# Fitting a helical minibinder to egg-white cystatin

This site on egg-white cystatin posed a mixed chemical problem. Exposed hydrophobic side chains lay among positive charges and loops with open backbone groups, so a binder had to cover nonpolar surface while compensating any polar atoms it removed from water. The starting design was a 77-residue minibinder of two helices joined by a loop. All structures and binding effects described here came from computation rather than experiment.

Target sequence: KIISVLLVLQALRPQLSPDCCPCWLRLQLKLCLKSTYMPPPHSTTKPGFPVPMDTDNPGVRKAARFGVYQYNNSSNDLFLFKEWQINKAMVQIVRGLKYMLHVEIGRTVCEKKEHCSLDSCHFQKKKKLQQMLKCYFEVWIVPWLQKAHVPVALCR

Starting binder: SEELERLMRELDELMAEMHIYLNIFYIYYHYYKKNGLSMSSFGMSEEDFEMAMEQFMKLMEEFKRKLEEFLRLLRSQ

The predicted pose of the binder on its target:
């Protein structure tokens, strides 16, 4: 975890200099947005088109957790479910991000009435209590407005 | 220790939130900017993108402060 954070910071290393780190990153992003470098595109890529995203991307994992929260909120099960595996992720810009996720979720040992974080919940080990569901989530996140919605949560 | 574990969880949460912003920037750069497409085709206003960038910079500063605190505590052990 902390090593992954350090690797991301190292990939941004030119931007992290103490003198100009935030200014450089802002300038680089603005140059990417406002640059006069505009070669004609050869691609027919359409704006706002869903694109594939790595299933181990930390943003994808955070979005999947919102879907799990929605499932648990609406479920009548005694126990909390937790993301087991993200099988596919598509992402689309629609004033924020719309994540379209195929996620398997599994029942945990944590009861819904218990005060505990899903991060500390282990999956059920007793075969009679084990259950896995295949879910499709659509998660819409506008992080600069602190909004997250899960308009679609379909689990079987 | 409990304080180190709490800081690790907070750093992980900040990194996950920062990655939501990085997903926006990656898609913009690789699918729109490099192909010469306008901001209006992006599905976000220029003002929304500026707000996203500003919030990301604030998250980076918060992450930096918490990382320094984590490392200071780690060294004191």
């Amino acid at each position: 975890k902390i090593i992954s954070v350090l690797l991301v910071l190292q990939a941004l290393r030119p931007q992290l200099s103490p003198d100009c780190c935030p200014c450089w990153l802002r300038l680089q992003l603005k140059l990417c947005l406002k640059s006069t470098y505009m070669p004609p595109p050869h691609s027919t890529t359409k704006p706002g088109f869903p694109v594939p995203m790595d299933t181990d991307n930390p943003g994808v994992r955070k979005a999947a957790r919102f879907g799990v929260y929605q499932y648990n909120n609406s479920s009548n099960d005694l126990f909390l479910f937790k993301e087991w595996q993200i099988n596919k992720a598509m992402v689309q810009i629609v004033r924020g991000l719309k994540y379209m996720l195929h996620v398997e979720i599994g029942r945990t040992v944590c009861e819904k009435k218990e005060h505990c974080s899903l991060d500390s919940c282990h999956f059920q080990k007793k075969k009679k209590l084990q259950q896995m569901l295949k879910c499709y989530f659509e998660v819409w996140i506008v992080p600069w407005l602190q909004k997250a919605h899960v308009p679609v949560a379909l689990c079987r | 220790s409990e304080e180190l574990e709490r800081l690790m969880r907070e750093l992980d949460e900040l990194m996950a939130e920062m990655h939501i912003y990085l997903n926006i920037f990656y898609i913009y750069y690789h699918y729109y900017k490099k192909n010469g497409l306008s901001m209006s085709s992006f599905g976000m206003s220029e003002e929304d993108f500026e707000m996203a960038m500003e919030q990301f910079m604030k998250l980076m500063e918060e992450f930096k402060r918490k990382l320094e605190e984590f490392l200071r505590l780690l060294r004191s052990q």

Each candidate was made from the best design so far and compared with it.

## Helix 1 and its polar contacts

H19S/G43D was expected to leave the strength of the complex about unchanged. On helix 1, binder H19 had rested against target P58. Serine kept that contact and added hydrogen bonds to target N57 and the backbone of G59, while D43 in the binder's loop met target V94. The binder also shifted to reach target W24. The extra contacts brought no evident benefit, and the starting design was retained.

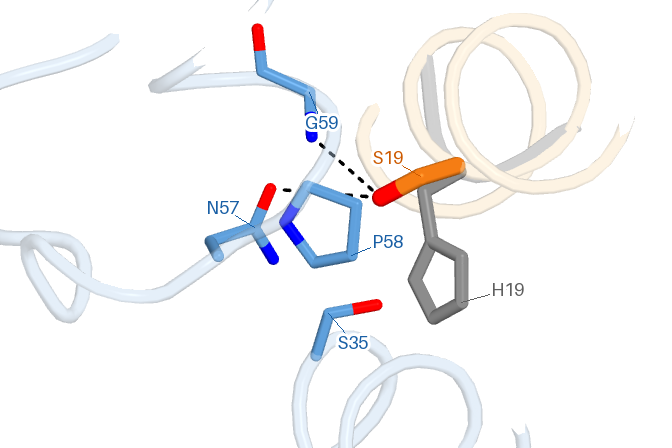
H19S near target S35, N57, P58 and G59, with the old binder laid onto the new pose, the old side chain gray, the new one orange and target residues blue. Only one of the repeated predictions is pictured each time, with dashes for its possible hydrogen bonds; the discussion ignores those that don't recur across predictions.

Under L11Y/K33I, the predicted interaction was essentially unaffected. Neither leucine nor tyrosine at binder position 11 engaged the target steadily, and isoleucine at 33 gave up only a glancing approach to target S35 and M38. Both helix 1 positions appeared peripheral, and neither substitution was kept.

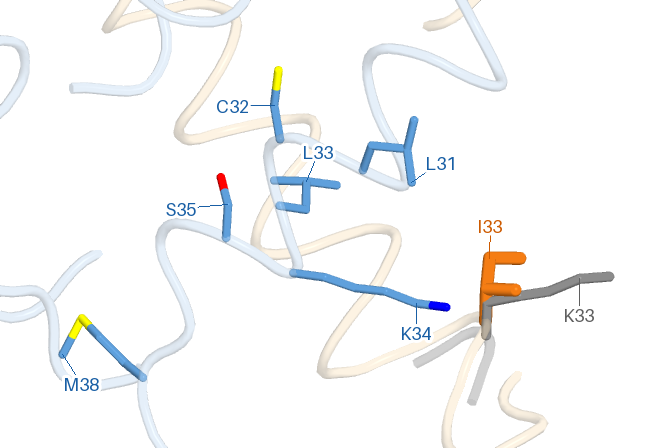
K33I beside target residues L31 to S35 and M38.

Introducing N23Q/M57S lowered predicted binding. Binder N23 had lain against target M53 and formed hydrogen bonds with N57 and Y99. Glutamine preserved these contacts and reached target L97, but the binder moved and its I27 lost target V51. The longer amide may have fitted less well. However, binder position 57 on helix 2, though without steady target contacts, could also have contributed. The pair was discarded.

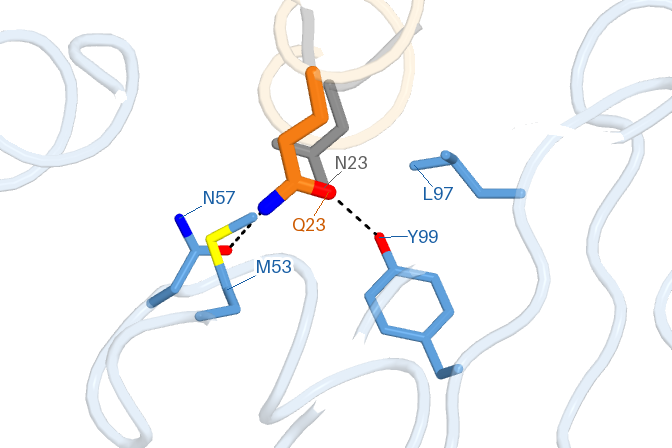
N23Q among target M53, N57, L97 and Y99, with the old binder laid onto the new pose.

N23M/H30N probably meant a large loss in computed affinity and was set aside. A methionine side chain could not reproduce the hydrogen bonds of binder N23, while binder H30 had no steady contact to lose. No reliable bound arrangement emerged, so this explanation remained a chemical inference.

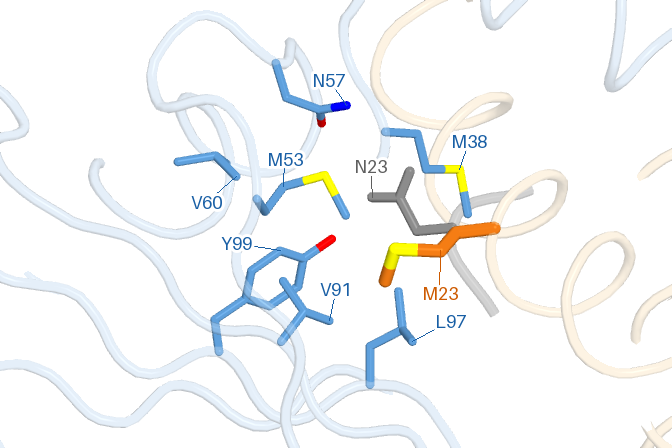
N23M with surrounding target residues, including M53, N57, L97 and Y99.

D12E/N23D likely made the modelled binder neither tighter nor looser. Aspartate at binder position 23 kept the contact with target M53 and the hydrogen bond to N57, and bonded to Y37 in place of Y99. Binder E12 reached target I2, where D12 had no steady partner. A short polar residue thus seemed acceptable at 23, although the starting design remained in place.

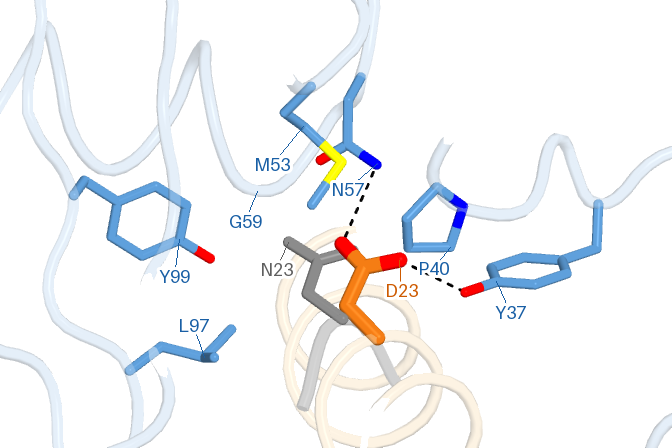
N23D with nearby target residues, including Y37, M53, N57 and Y99.

## The hydrophobic patch and adjoining loop

As a variant of the best design so far, A52L/M57L was predicted to be a weaker binder and was dropped. On helix 2, leucine at 52 touched target W144 as alanine had, but the pose changed and binder M44 lost target I93. Extra bulk beside the tryptophan may have displaced the binder. Position 57 again made no steady contact, and its share of the effect was unresolved.

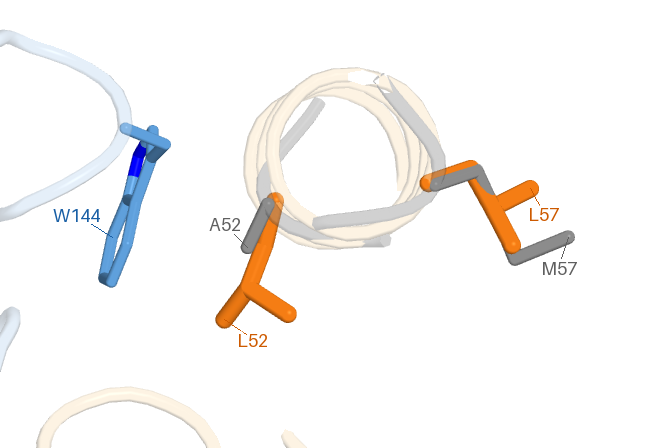
A52L and M57L with target W144, the old binder laid onto the new pose.

I27A/M57R was expected to weaken the complex and was not kept. Binder I27 had nestled among target V51, M53, V91 and I93, whereas alanine reached only I93. Binder N23 also lost its hydrogen bonds. An underfilled hydrophobic patch was a plausible cause. Yet every candidate replacing binder M57 had fared worse, so an indirect effect of R57, which had no steady target partner, could not be excluded.

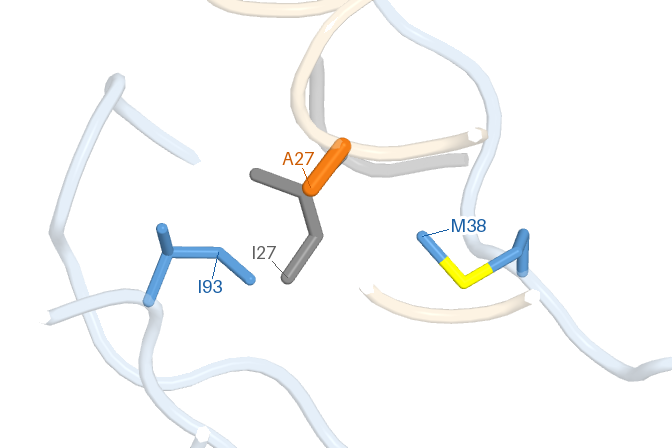
I27A near target M38 and I93, with the old binder laid onto the new pose.

Under N23M/Y32M, the modelled interaction was strongly disfavoured, and the pair was rejected. Binder M23 lay against target M38, M53, V91 and L97 but lacked the hydrogen bonds to N57 and Y99. Binder M32 lost the tyrosine's contact with target P47 and its bond to the G48 backbone. Both candidates containing N23M had now fared very poorly, suggesting that nonpolar contact could not replace polar pairing there, though neither isolated the substitution.

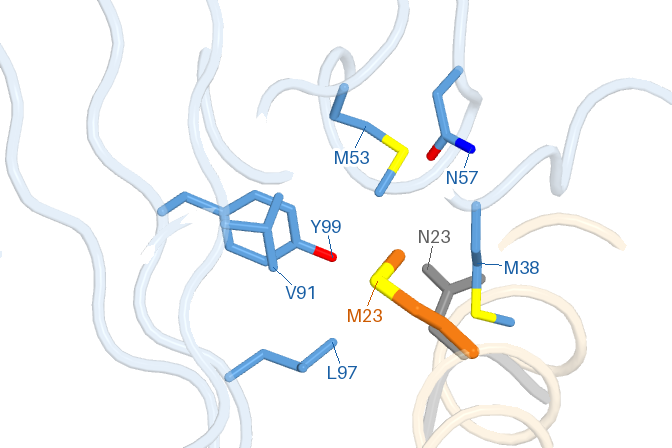
N23M among target M38, M53, N57, V91, L97 and Y99, with the old binder laid onto the new pose.

Introducing Y31L/G36M reduced predicted binding. Binder Y31 had touched target T45 and V51, while leucine met P41 instead, and M36 in the binder's loop found no steady partner. As the binder shifted, its F42 and M44 both left target I93. The loss may therefore have reflected poorer packing beyond the substituted positions. Neither change was carried forward.

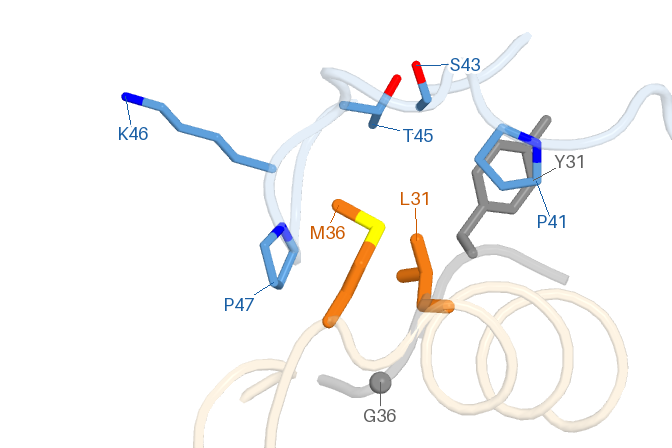
Y31L and G36M with target P41, S43, T45, K46 and P47, the old binder laid onto the new pose.

Y28A/Y32F probably made no real difference to computed affinity and was not adopted. Binder Y28 had no steady contact, and alanine only grazed target I93. Phenylalanine at 32, lacking the hydroxyl, lost the bond to the target G48 backbone along with the P47 contact. Those interactions seemed dispensable in this setting, which pointed further toward position 23 as the source of the N23M/Y32M result.

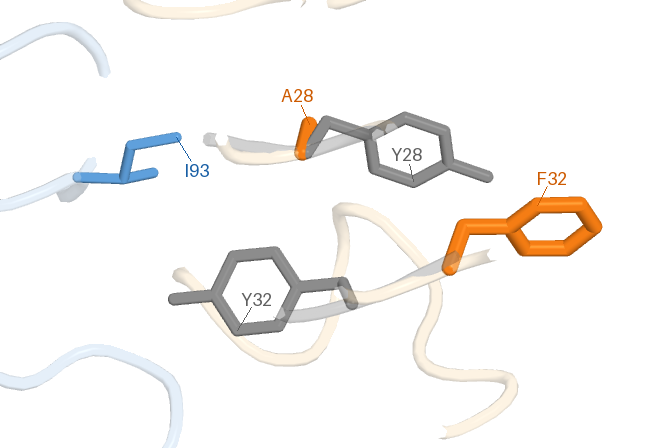
Y28A and Y32F with target I93, the old binder laid onto the new pose.

Y28W/D48Y likely made the modelled binder much looser and was discarded. On helix 2, binder D48 had formed a salt bridge with target R95 and touched W144. Tyrosine retained only the W144 contact, while binder W28 reached target I2. Loss of the charge pair offered one explanation, and accommodating two larger aromatic side chains offered another.

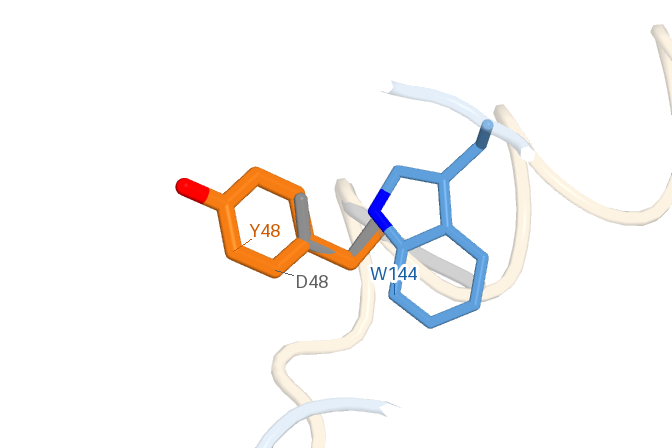
D48Y beside target W144, with the old binder laid onto the new pose.

As a variant of the best design so far, D12W/I27Y was predicted to bind far more weakly. Binder W12 gained target C32 and P58, but Y27 kept only target V51 and I93, losing M53 and V91. Binder N23 also lost its bond to target N57. Together with the alanine candidate, this suggested that the patch suited a medium-sized aliphatic residue at 27. The starting design was kept.

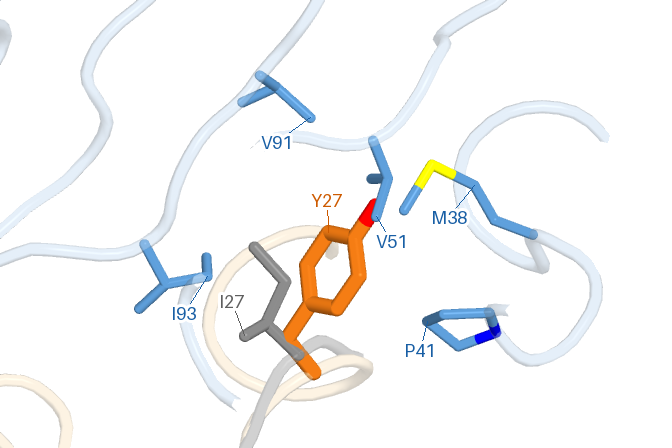
I27Y among target M38, P41, V51, V91 and I93, with the old binder laid onto the new pose.

## The target's helical surfaces

A16D/K33G was expected to weaken the complex and was set aside. Binder A16 had sat against target K62. Aspartate instead formed a salt bridge with target R61, and binder I20 lost target I141. The new charge pair may not have repaid the disturbed packing. Glycine at 33, besides losing faint contacts with target S35 and M38, could also have destabilized helix 1.

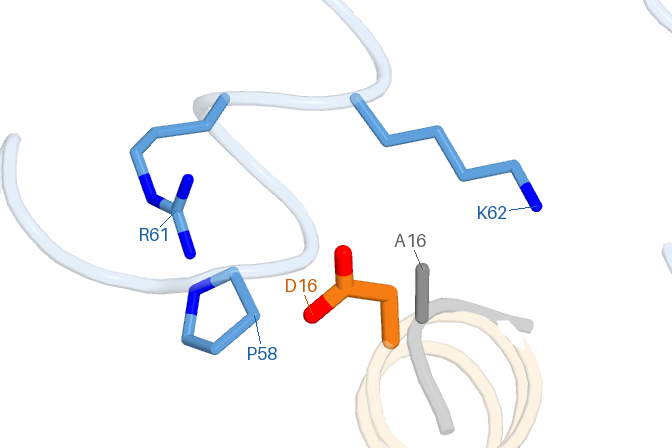
A16D near target P58, R61 and K62.

Under E13Y/F25H, the predicted interaction was disfavoured. Tyrosine removed the salt bridge from binder E13 to target K62, although binder E17 took over that pairing. Histidine at 25 exchanged target L29 for Q28 and C32. Binder A16, I20 and Y21 each lost an interaction, so the cost may have been spread along helix 1. The pair was dropped.

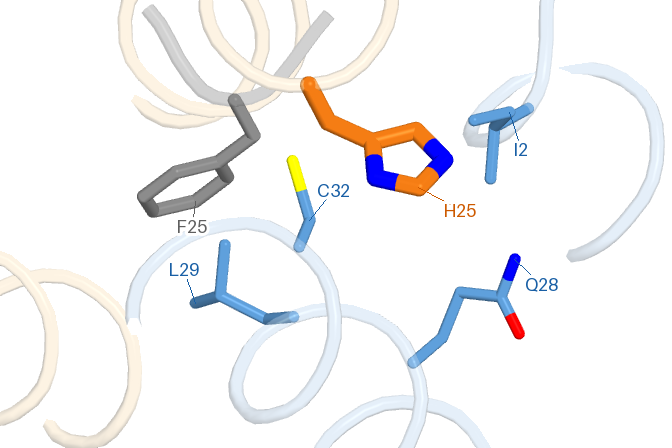
F25H near target I2, Q28, L29 and C32.

Introducing M8R/M15I raised predicted binding, and this candidate became the best design so far. Binder M8 had no steady partner, whereas arginine lay against target W24. Isoleucine at 15 exchanged target V8 for Q28 and P58. In the shifted pose, binder Y26 gained target M38 and binder M60 gained target L9. Arginine can pair favourably with an aromatic ring, and isoleucine offers a less flexible nonpolar surface than methionine, so either substitution could have helped.

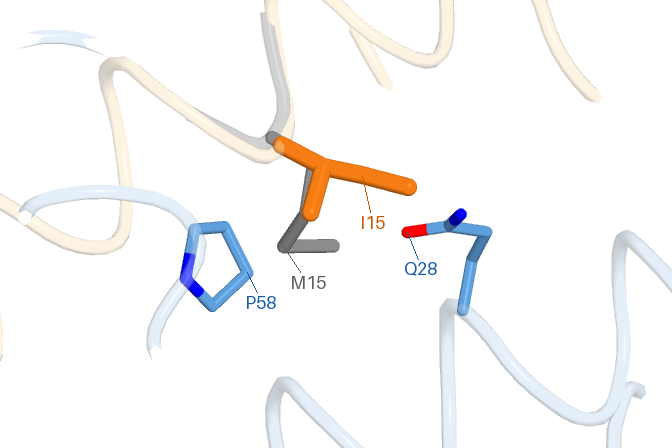
M15I beside target Q28 and P58, with the old binder laid onto the new pose.

## Backbone groups on either side of the patch

Y21H/Y31Q, added to M8R/M15I, probably brought a gain in computed affinity and was retained. Binder Y31 had rested against target P41, T45 and V51. Glutamine instead formed hydrogen bonds with the backbone of target T44, K46, G48 and F49, and lay along T45, K46 and P47. An amide can both donate and accept hydrogen bonds, which plausibly suited this loop in a way that leucine could not.

Meanwhile, binder H21 stayed against target P143 but gave up the tyrosine's contact with W144 and its bonds to the backbone of both residues. The contacts made Q31 an attractive explanation, but the two substitutions were never separated.

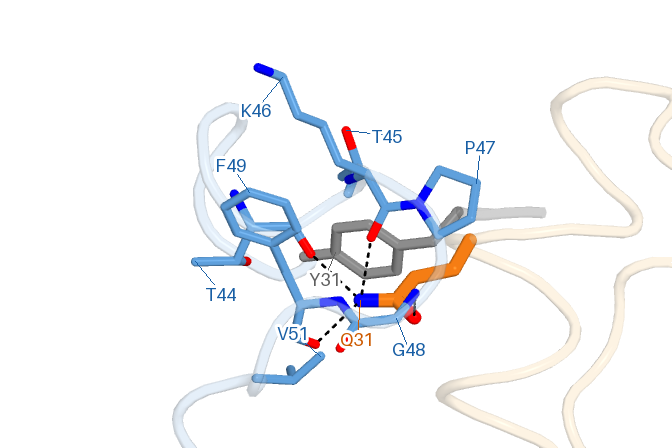
Y31Q with target residues T44 to F49 and V51.

## The assembled interface

The best design overall carried M8R/M15I/Y21H/Y31Q. It was predicted to bind far better than the start, and its interface was modelled with confidence.

Final binder: SEELERLRRELDELIAEMHIHLNIFYIYYHQYKKNGLSMSSFGMSEEDFEMAMEQFMKLMEEFKRKLEEFLRLLRSQ

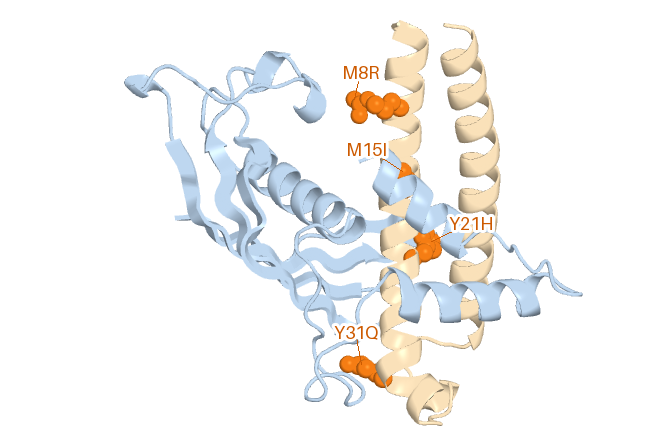
The final complex, with the target pale blue, the binder pale orange and the side chains that differ from the start as orange spheres.

The predictions favoured a nonpolar centre on helix 1. Binder I20 met target I141 and P143, binder I24 met target I93, L97, P143 and W144, and binder I27 met target V51, V91 and I93. The binder's F42 and M44 added cover over target I93, while its M51, A52 and Q55 surrounded target W144. Binder I15 and the small A16 lay against target P58, and binder Y26 against target Y37, P40 and M53. Binder R8 had no steady contact in the final model, leaving its role uncertain.

Around that centre, the predictions favoured well-placed polar groups: a short hydrogen-bonding residue at binder position 23, finally paired with target Y37 and Y99, and glutamine at 31 facing the target's loop backbone. Acidic residues at binder positions 13 and 48 complemented target K62 and R95.

The predictions argued against methionine or glutamine at 23, alanine or tyrosine at 27, leucine at 31 or 52, aspartate at 16, tyrosine in place of either acid, and replacement of binder M57. Because each of these came with a second substitution, they were cautions rather than isolated effects. New contacts appeared in weaker candidates too, so the computed preference was for side chains that matched the local size and polarity while preserving the central packing.